# Exploring a minibinder for a PQQ-dependent catabolism-associated CXXCW motif protein

The surface this binder covers is built mostly from loops, where aromatic and sulfur-containing side chains lie among charged ones. It belongs to our target, a PQQ-dependent catabolism-associated CXXCW motif protein from Thiotrichaceae.

Target sequence: MKRSLLPAFLCLGLSACQPASDAPICERTPDMPPGLKMEHYRGPTPACVPNAAMLDVPGLQALQRKEKPILIDVWAILLRRETGFPSVWLPNEEHDSLPGAVWLPNVGYGKLEPDIETYLQHNLQHLTGGDKSKPLVFFCVADCWMSWNTAQRVREYGYTKVYWYKDGTDGWAEAGLPLSKANPVPLE

The starting design, a helical minibinder of 65 residues: SAFRRLLDMMPQQEKDALQFYLEGLAKRLERERKENLAAGNYRQAAILQAQIEVVRRMLEELEEQ

A model of the two together, with the target as the first chain:
């Protein structure tokens, strides 16, 4: 019994009788790679992401008013690795993000190093308290495939309520909304 | 080139981070060039064009890896 395609009929109207259903299925389009984006992460992204709901600025604001989504910034930066020392994020410039966002760098590459995959999974477990139904919003800047990849990867980890905020911090600033200084969650 | 030799020494994750940074830099410089052209700042736009060309060549070297 699936209510996503039957819901409006409870209200006796046509489309209005379908209950609020899951977001429309994101059909694959020619601008999508055959899986995750594996290179050239800074360029126009598709209009949607498979298995996750797309948000623009008004959509994210509406979600924030109705729920307490966990906002995850996936802007990528340099990671310094040295044998015998903890690995350290090396931001090449000050980074501003949405207020209250958690910044997990480098989790949006098409293939993750094992320590980065563990970092992502561990932080998601911690942020959600193990509840895979918590609403998660992934974003970056405009024209950034990192968040498009991460939303799909996180769905594969079994998280059920995944959103992609396409325009990222660029869109937030363009809308006149405030940003605040962000620090990356340490790798270790 | 000297740049190519440096790339040969870098771990893949550092090359990926450099590519991500340079792609973003190219987009910022392109935006700045467009803004300067619209404002009539043609000398500055020409400087930005030269900077964009350098960044694109670095990206080409990365892609040949």
């Amino acid at each position: 019994m699936k209510r996503s395609l039957l819901p409006a009929f409870l209200c006796l109207g046509l489309s209005a009788c379908q209950p609020a259903s899951d977001a429309p299925i994101c059909e694959r389009t020619p601008d999508m790679p055959p899986g995750l984006k594996m290179e050239h992460y800074r360029g126009p992204t598709p209009a949607c992401v498979p298995n996750a709901a797309m948000l623009d600025v008004p959509g994210l604001q509406a979600l924030q008013r109705k729920e307490k989504p966990i906002l995850i910034d996936v802007w990528a930066i340099l990671l310094r690795r040295e044998t015998g020392f903890p690995s350290v994020w090396l931001p090449n410039e000050e980074h501003d993000s949405l207020p209250g966002a958690v910044w997990l760098p480098n989790v949006g590459y098409g293939k993750l190093e094992p320590d980065i995959e563990t970092y992502l999974q561990h932080n998601l477990q911690h942020l959600t308290g193990g509840d895979k139904s918590k609403p998660l919003v992934f974003f970056c800047v405009a024209d950034c495939w990192m968040s498009w990849n991460t939303a799909q990867r996180v769905r594969e980890y079994g998280y059920t309520k995944v959103y992609w905020y396409k325009d990222g911090t660029d869109g937030w600033a363009e809308a006149g909304l405030p940003l605040s200084k962000a620090n990356p969650v340490p790798l270790e | 080139s000297a740049f190519r030799r440096l790339l040969d020494m870098m771990p893949q994750q550092e090359k990926d981070a450099l590519q991500f940074y340079l792609e973003g830099l190219a987009k910022r410089l392109e935006r700045e060039r467009k803004e300067n052209l619209a404002a009539g700042n043609y000398r500055q736009a020409a400087i930005l064009q030269a900077q964009i060309e350098v960044v694109r060549r670095m990206l080409e070297e990365l892609e040949e890896q």

All structures here are modelled, and every outcome is a prediction drawn from them rather than a measurement. Each step alters the current lead, the best design so far, and is compared with it.

## 1. Leu25Ile

Q: The binder's Leu25, in helix 2, has no lasting contact with the target. Does Leu25Ile matter?

A: Predicted affinity falls, so the starting design stays. Ile25 makes no steady contact either, leaving the result unexplained by the interface.

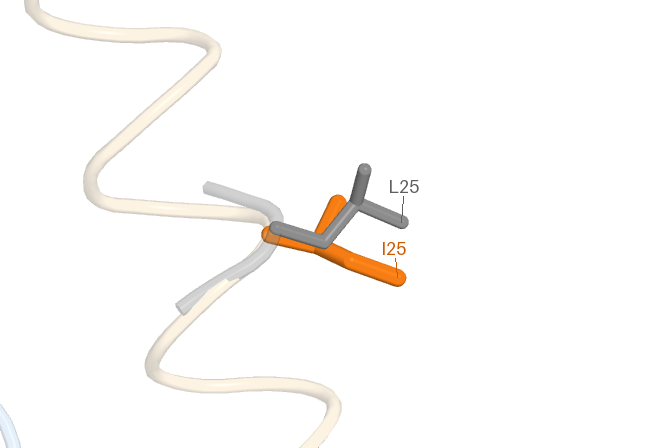
Leu25Ile, with the old side chain gray and the new one orange; target residues, blue in other close-ups, are too distant to appear. In every panel, a dashed line is a polar contact in that particular model; a bond that most other predictions lack is treated as absent in the text.

## 2. Lys27Arg

Q: The binder's Lys27, also in helix 2, lies against target Arg42 and forms a salt bridge with Asp143. What does Lys27Arg do?

A: Predicted affinity rises, and this becomes the current lead. Arg27 keeps those contacts and adds target Gly43. Its broader guanidinium group probably offers more packing surface while preserving the charge.

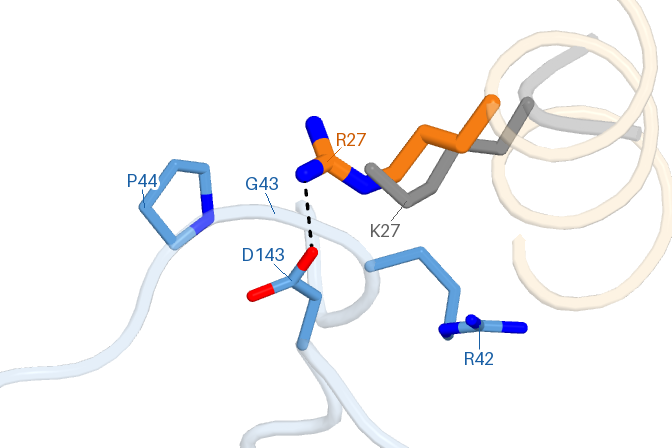
Lys27Arg beside target Arg42, Gly43, Pro44 and Asp143.

## 3. Ala17Glu

Q: Earlier in the same helix, the binder's Ala17 rests on target Leu78. How does Ala17Glu fare?

A: It comes out ahead in the prediction and is kept. Glu17 only grazes target Leu78 and Tyr109, but the binder repositions: its Gln12 and Asp16 reach target Glu39, and Asp16 hydrogen-bonds to the backbone of target His40. The benefit may come from this new seating, despite lost contacts such as binder Glu23 with target His40.

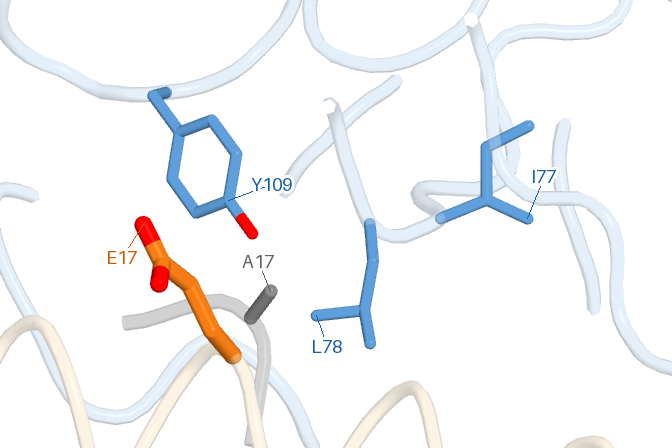
Ala17Glu near target Ile77, Leu78 and Tyr109.

## 4. Arg27His

Q: The binder's Arg27 now pairs with target Asp170 and touches Val141, though it lies near the like charge of Arg42. What follows from Arg27His?

A: The substitution is predicted to be deleterious and is dropped. His27 hydrogen-bonds to target Asp143, and the binder moves, losing its contacts with target Glu39. Shorter and mostly neutral, histidine probably cannot replace the salt bridge.

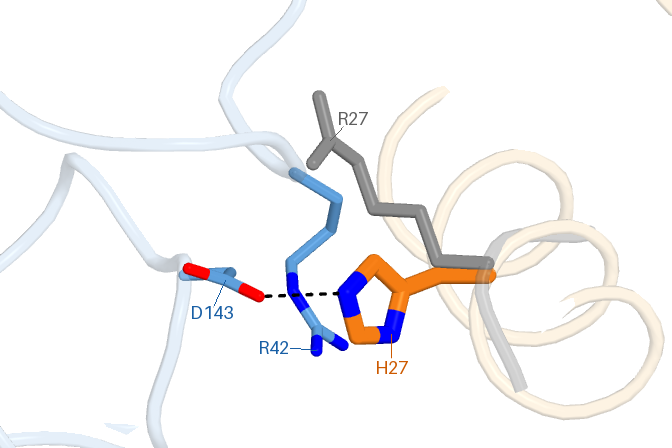
Arg27His with target Arg42 and Asp143, the old binder overlaid on the new pose.

## 5. Phe20His, Tyr21Asp, Glu23Pro and Arg28Val

Q: In helix 2, the binder's Phe20 nestles among target Tyr41, Arg42, Trp75, Ala76, Tyr109, Cys144 and Met146. Its Tyr21 touches target Asn92, its Glu23 meets Arg42 and Trp75, and its Arg28 contacts Glu93. What happens with Phe20His, Tyr21Asp, Glu23Pro and Arg28Val together?

A: Predicted affinity falls sharply, and the current lead stands. The variant cannot be placed reliably. A more polar ring, a lost salt bridge and a proline within the helix could all contribute.

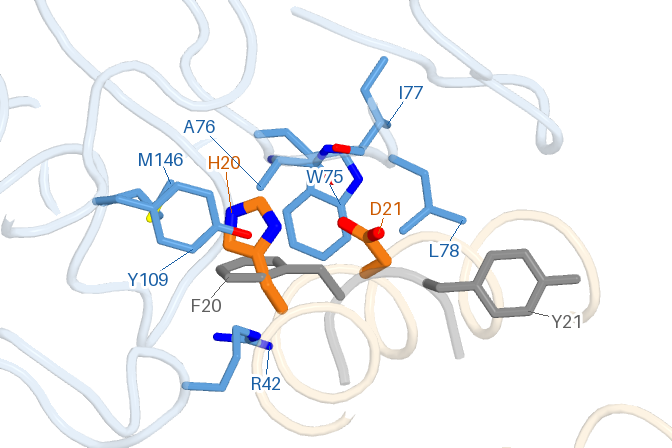
Phe20His and Tyr21Asp overlaid on the earlier pose, near target Arg42, Trp75, Leu78 and Tyr109.

## 6. Phe20Val

Q: The binder's Phe20 occupies the target pocket around Trp75, Tyr109 and Met146. How does Phe20Val compare?

A: It is inferior by the score, so phenylalanine stays. Val20 reaches only target Trp75 and Ala76, suggesting that it is too small to fill the pocket.

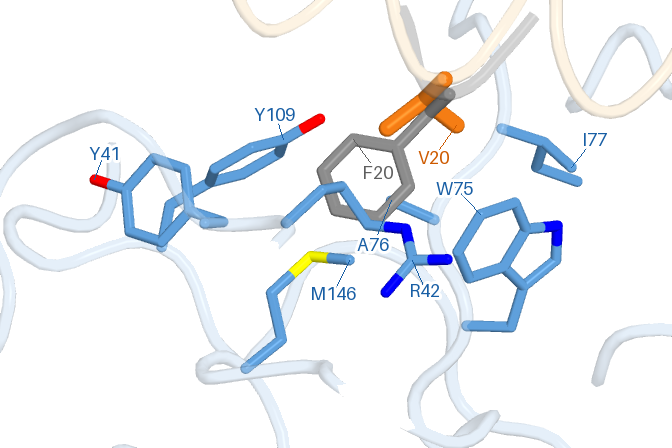
Phe20Val among target Tyr41, Trp75, Ala76, Tyr109 and Met146.

## 7. Asp16Asn, Tyr21Arg, Arg27Leu and Arg28Met

Q: The binder's Asp16 holds the target loop from Glu39 to Tyr41, while its Tyr21, Arg27 and Arg28 meet target Asn92, Asp170 and Glu93 respectively. What comes of Asp16Asn, Tyr21Arg, Arg27Leu and Arg28Met?

A: The variant comes out far behind in the prediction and is discarded. In an altered pose, Asn16 touches target Tyr109, Arg21 only skims the surface, Leu27 lies on target Arg42 and Gly43, and Met28 has no steady partner. Losing the Asp170 salt bridge may matter, but the effects cannot be separated.

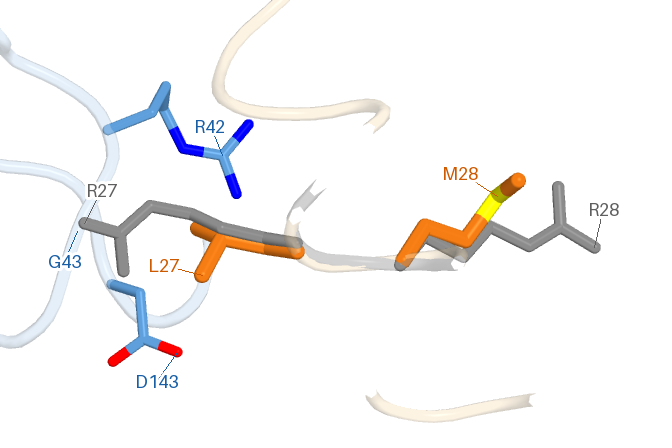
Arg27Leu and Arg28Met with target Arg42, Gly43 and Asp143, the old binder overlaid on the new pose.

## 8. Gln12Lys, Asp16Glu, Gln19Glu and Leu37Arg

Q: Along helix 2, the binder's Gln12, Asp16 and Gln19 line the target loop from Glu39 to Arg42, while its Leu37 has no steady contact. What about Gln12Lys, Asp16Glu, Gln19Glu and Leu37Arg?

A: Predicted affinity decreases, and none is kept. The binder shifts, with Glu16 on target Tyr109, Glu19 brushing target His40, and Lys12 and Arg37 unengaged. Its Glu23 also loses the salt bridge to target Arg42, so a looser hold on this loop is a plausible cause.

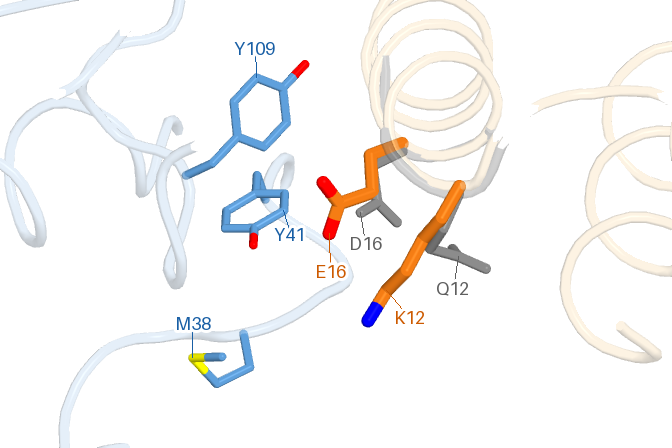
Asp16Glu and Gln12Lys with target Met38, Tyr41 and Tyr109, the old binder overlaid on the new pose.

## 9. Phe20Ser

Q: The ring of binder Phe20 contacts target Trp75, Met146 and their pocket neighbours. What is the effect of Phe20Ser?

A: It is predicted to be strongly deleterious and is set aside. No dependable arrangement of the complex emerges. Small, polar serine presumably leaves the largely hydrophobic pocket unfilled.

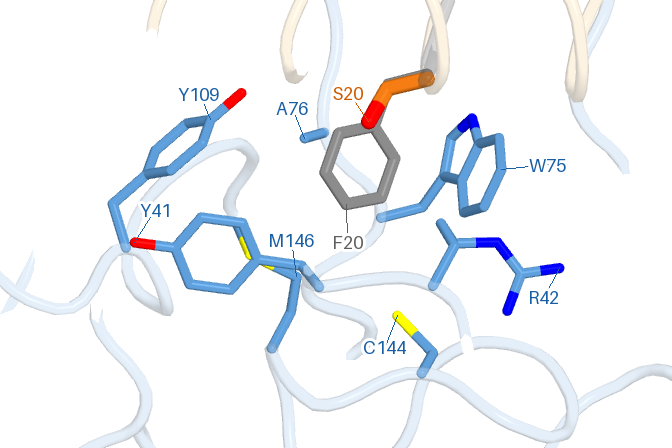
Phe20Ser overlaid on the earlier pose, among target Tyr41, Trp75, Cys144 and Met146.

## 10. Arg27Val

Q: The binder's Arg27 touches hydrophobic Val141 and acidic Asp170 on the target. Where does Arg27Val land?

A: It comes out behind in the prediction, and arginine remains. Val27 scarcely reaches target Arg42, and the binder slips away from target Glu39. As with histidine, the loss of length and positive charge is the likely reason.

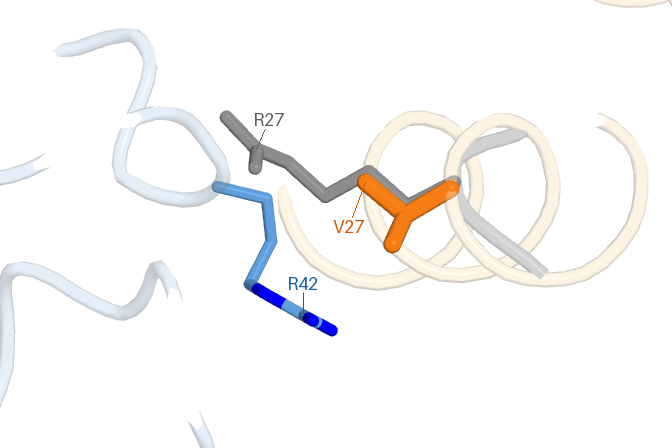
Arg27Val beside target Arg42, the old binder overlaid on the new pose.

## 11. Leu25Met

Q: In the current lead, binder Leu25 just brushes target Glu93. Does Leu25Met change anything?

A: It is predicted to be neutral, so leucine stays. Met25 grazes target Asn92 instead, apparently trading one marginal contact for another.

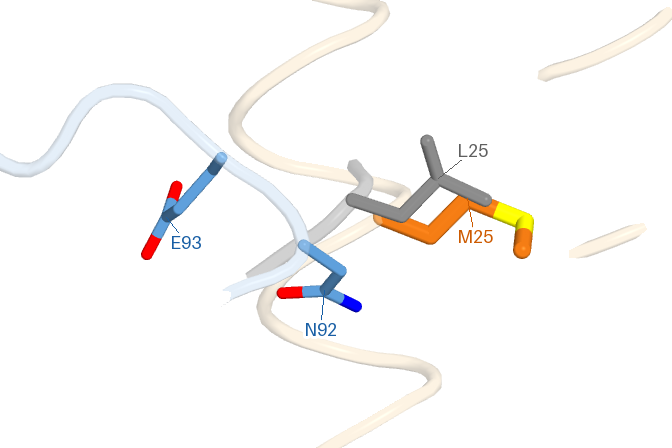
Leu25Met near target Asn92 and Glu93.

## 12. Glu23Asp

Q: The binder's Glu23 forms a salt bridge with target Arg42 and leans on Trp75. What does shortening it through Glu23Asp do?

A: Predicted affinity is essentially unchanged, and glutamate is retained. Asp23 makes the same contacts, suggesting that the negative charge matters more than the exact length.

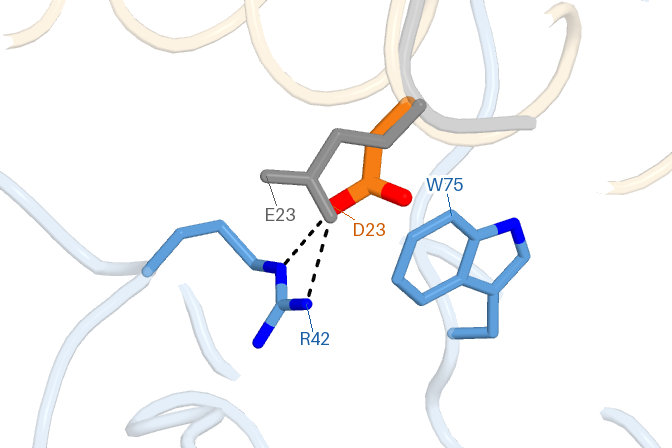
Glu23Asp with target Arg42 and Trp75.

## 13. Phe20Leu

Q: The binder's Phe20 spans the target pocket, reaching Tyr41 and Cys144 as well as Trp75. How does Phe20Leu perform?

A: Predicted affinity decreases, leaving the current lead in place. Leu20 keeps much of the packing but misses target Tyr41 and Cys144. The pocket seems to suit a broad, flat ring better than a branched aliphatic chain.

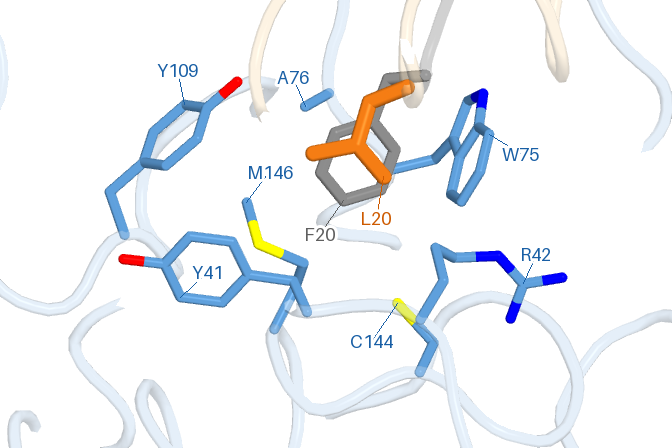
Phe20Leu among target Tyr41, Arg42, Trp75, Cys144 and Met146.

## 14. Gln12Val, Glu17Asp, Glu23Lys and Arg28Asp

Q: The binder's Gln12 touches target Glu39 and His40, its Glu17 skims Leu78 and Tyr109, its Glu23 pairs with Arg42, and its Arg28 meets Glu93. What results from Gln12Val, Glu17Asp, Glu23Lys and Arg28Asp?

A: This variant is far inferior by the score and is dropped. Its position on the target is uncertain. In the earlier pose, Lys23 would face target Arg42 and Asp28 would face target Glu93, so charge repulsion is plausible, though no substitution is isolated.

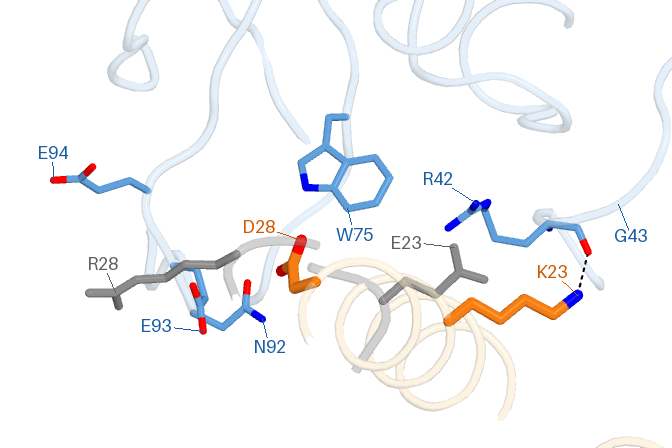
Glu23Lys and Arg28Asp with target Arg42, Trp75, Glu93 and Glu94.

## 15. Gln13Arg, Leu25Ile, Tyr42Phe and Leu62Ile

Q: The binder's Gln13 in helix 2 and its Tyr42 and Leu62 in helix 3 lack steady target contacts, while its Leu25 grazes target Glu93. How do Gln13Arg, Leu25Ile, Tyr42Phe and Leu62Ile fare?

A: Predicted affinity increases, and all four enter the current lead. Arg13 lies against target Tyr109 and forms a salt bridge with Glu113. Binder Ile25 and Arg31 settle on target Glu93 and Glu94 respectively, while binder Phe42 and Ile62 remain unengaged. The new salt bridge is an appealing explanation, but credit belongs to the group. Leu25Ile alone is unfavorable in the starting design, and its role here is unknown.

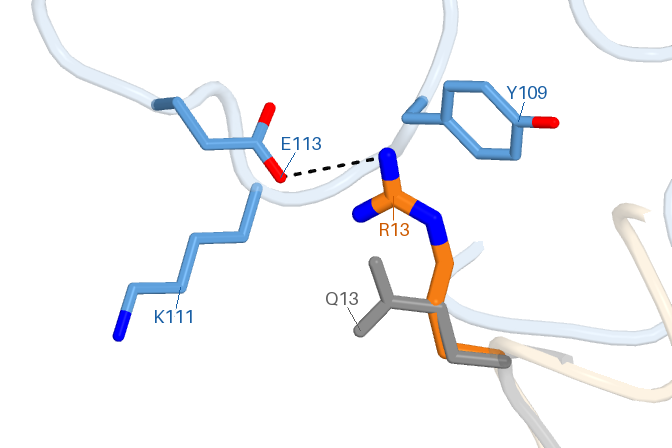
Gln13Arg beside target Tyr109, Lys111 and Glu113.

## 16. Tyr21Met

Q: The binder's Tyr21 now rests on target Leu78. What does Tyr21Met bring?

A: The two designs come out about level in the prediction, so tyrosine stays. Met21 also contacts target Leu78, which suggests that nonpolar bulk serves here without an aromatic ring.

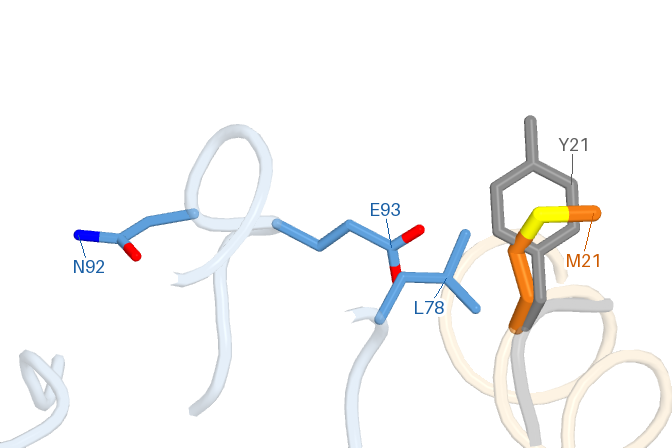
Tyr21Met near target Leu78, Asn92 and Glu93.

## 17. Arg27His

Q: The binder's Arg27 still meets target Val141 and Asp170, close to Arg42. How does Arg27His behave in this updated background?

A: Predicted affinity falls steeply, and arginine is kept. His27 touches target Arg42 and hydrogen-bonds to Asp143. The binder reseats, losing contacts with target Glu39 and bringing its Arg13 near the positive target Arg81. That repulsion may compound the loss of the salt bridge.

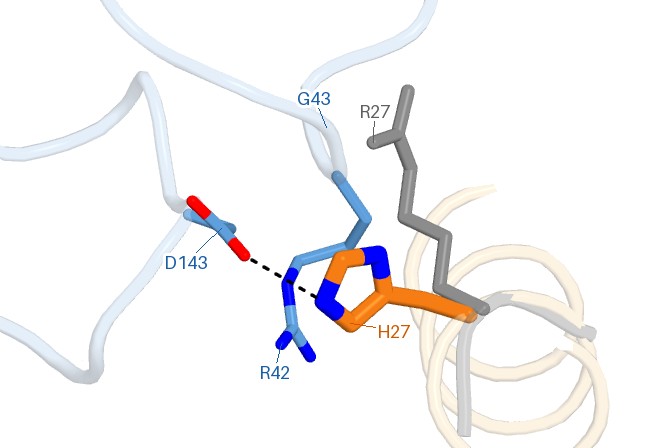
Arg27His with target Arg42, Gly43 and Asp143, the old binder overlaid on the new pose.

## What this target wants from a binder

The best design overall comes from step 15, with predicted affinity far above the start and a confidently modelled interface. It carries Gln13Arg, Ala17Glu, Leu25Ile, Lys27Arg, Tyr42Phe and Leu62Ile.

Final sequence: SAFRRLLDMMPQREKDELQFYLEGIARRLERERKENLAAGNFRQAAILQAQIEVVRRMLEEIEEQ

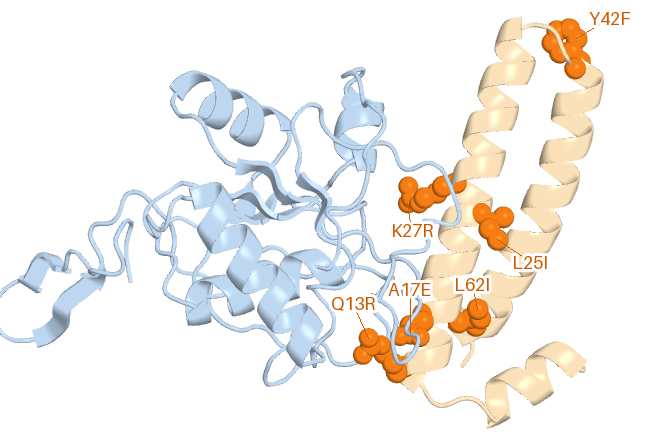
The final complex, with the target pale blue, the binder pale orange and side chains that differ from the start as orange spheres.

The predictions favor an interface carried by helix 2 and centred on binder Phe20, whose ring fills the target pocket around Tyr41, Trp75, Tyr109 and Met146. Leucine and valine do worse there, and serine much worse.

Around that anchor, they favor complementary charges: arginine at binder position 27 for target Asp170, and either acid at position 23 for target Arg42. Binder Arg13 and Arg28 pair with target Glu113 and Glu93, and binder Asp16 holds the backbone of target His40, although these positions are never varied alone. Glutamate is preferred to alanine at binder position 17, perhaps through its effect on the pose, while position 21 accepts tyrosine or methionine.

The predictions argue against shrinking the aromatic anchor or putting a short, uncharged residue at position 27. With less certainty, since the evidence comes from combined substitutions, they also discourage reversing the charges at positions 23 and 28 or placing proline in the binding helix.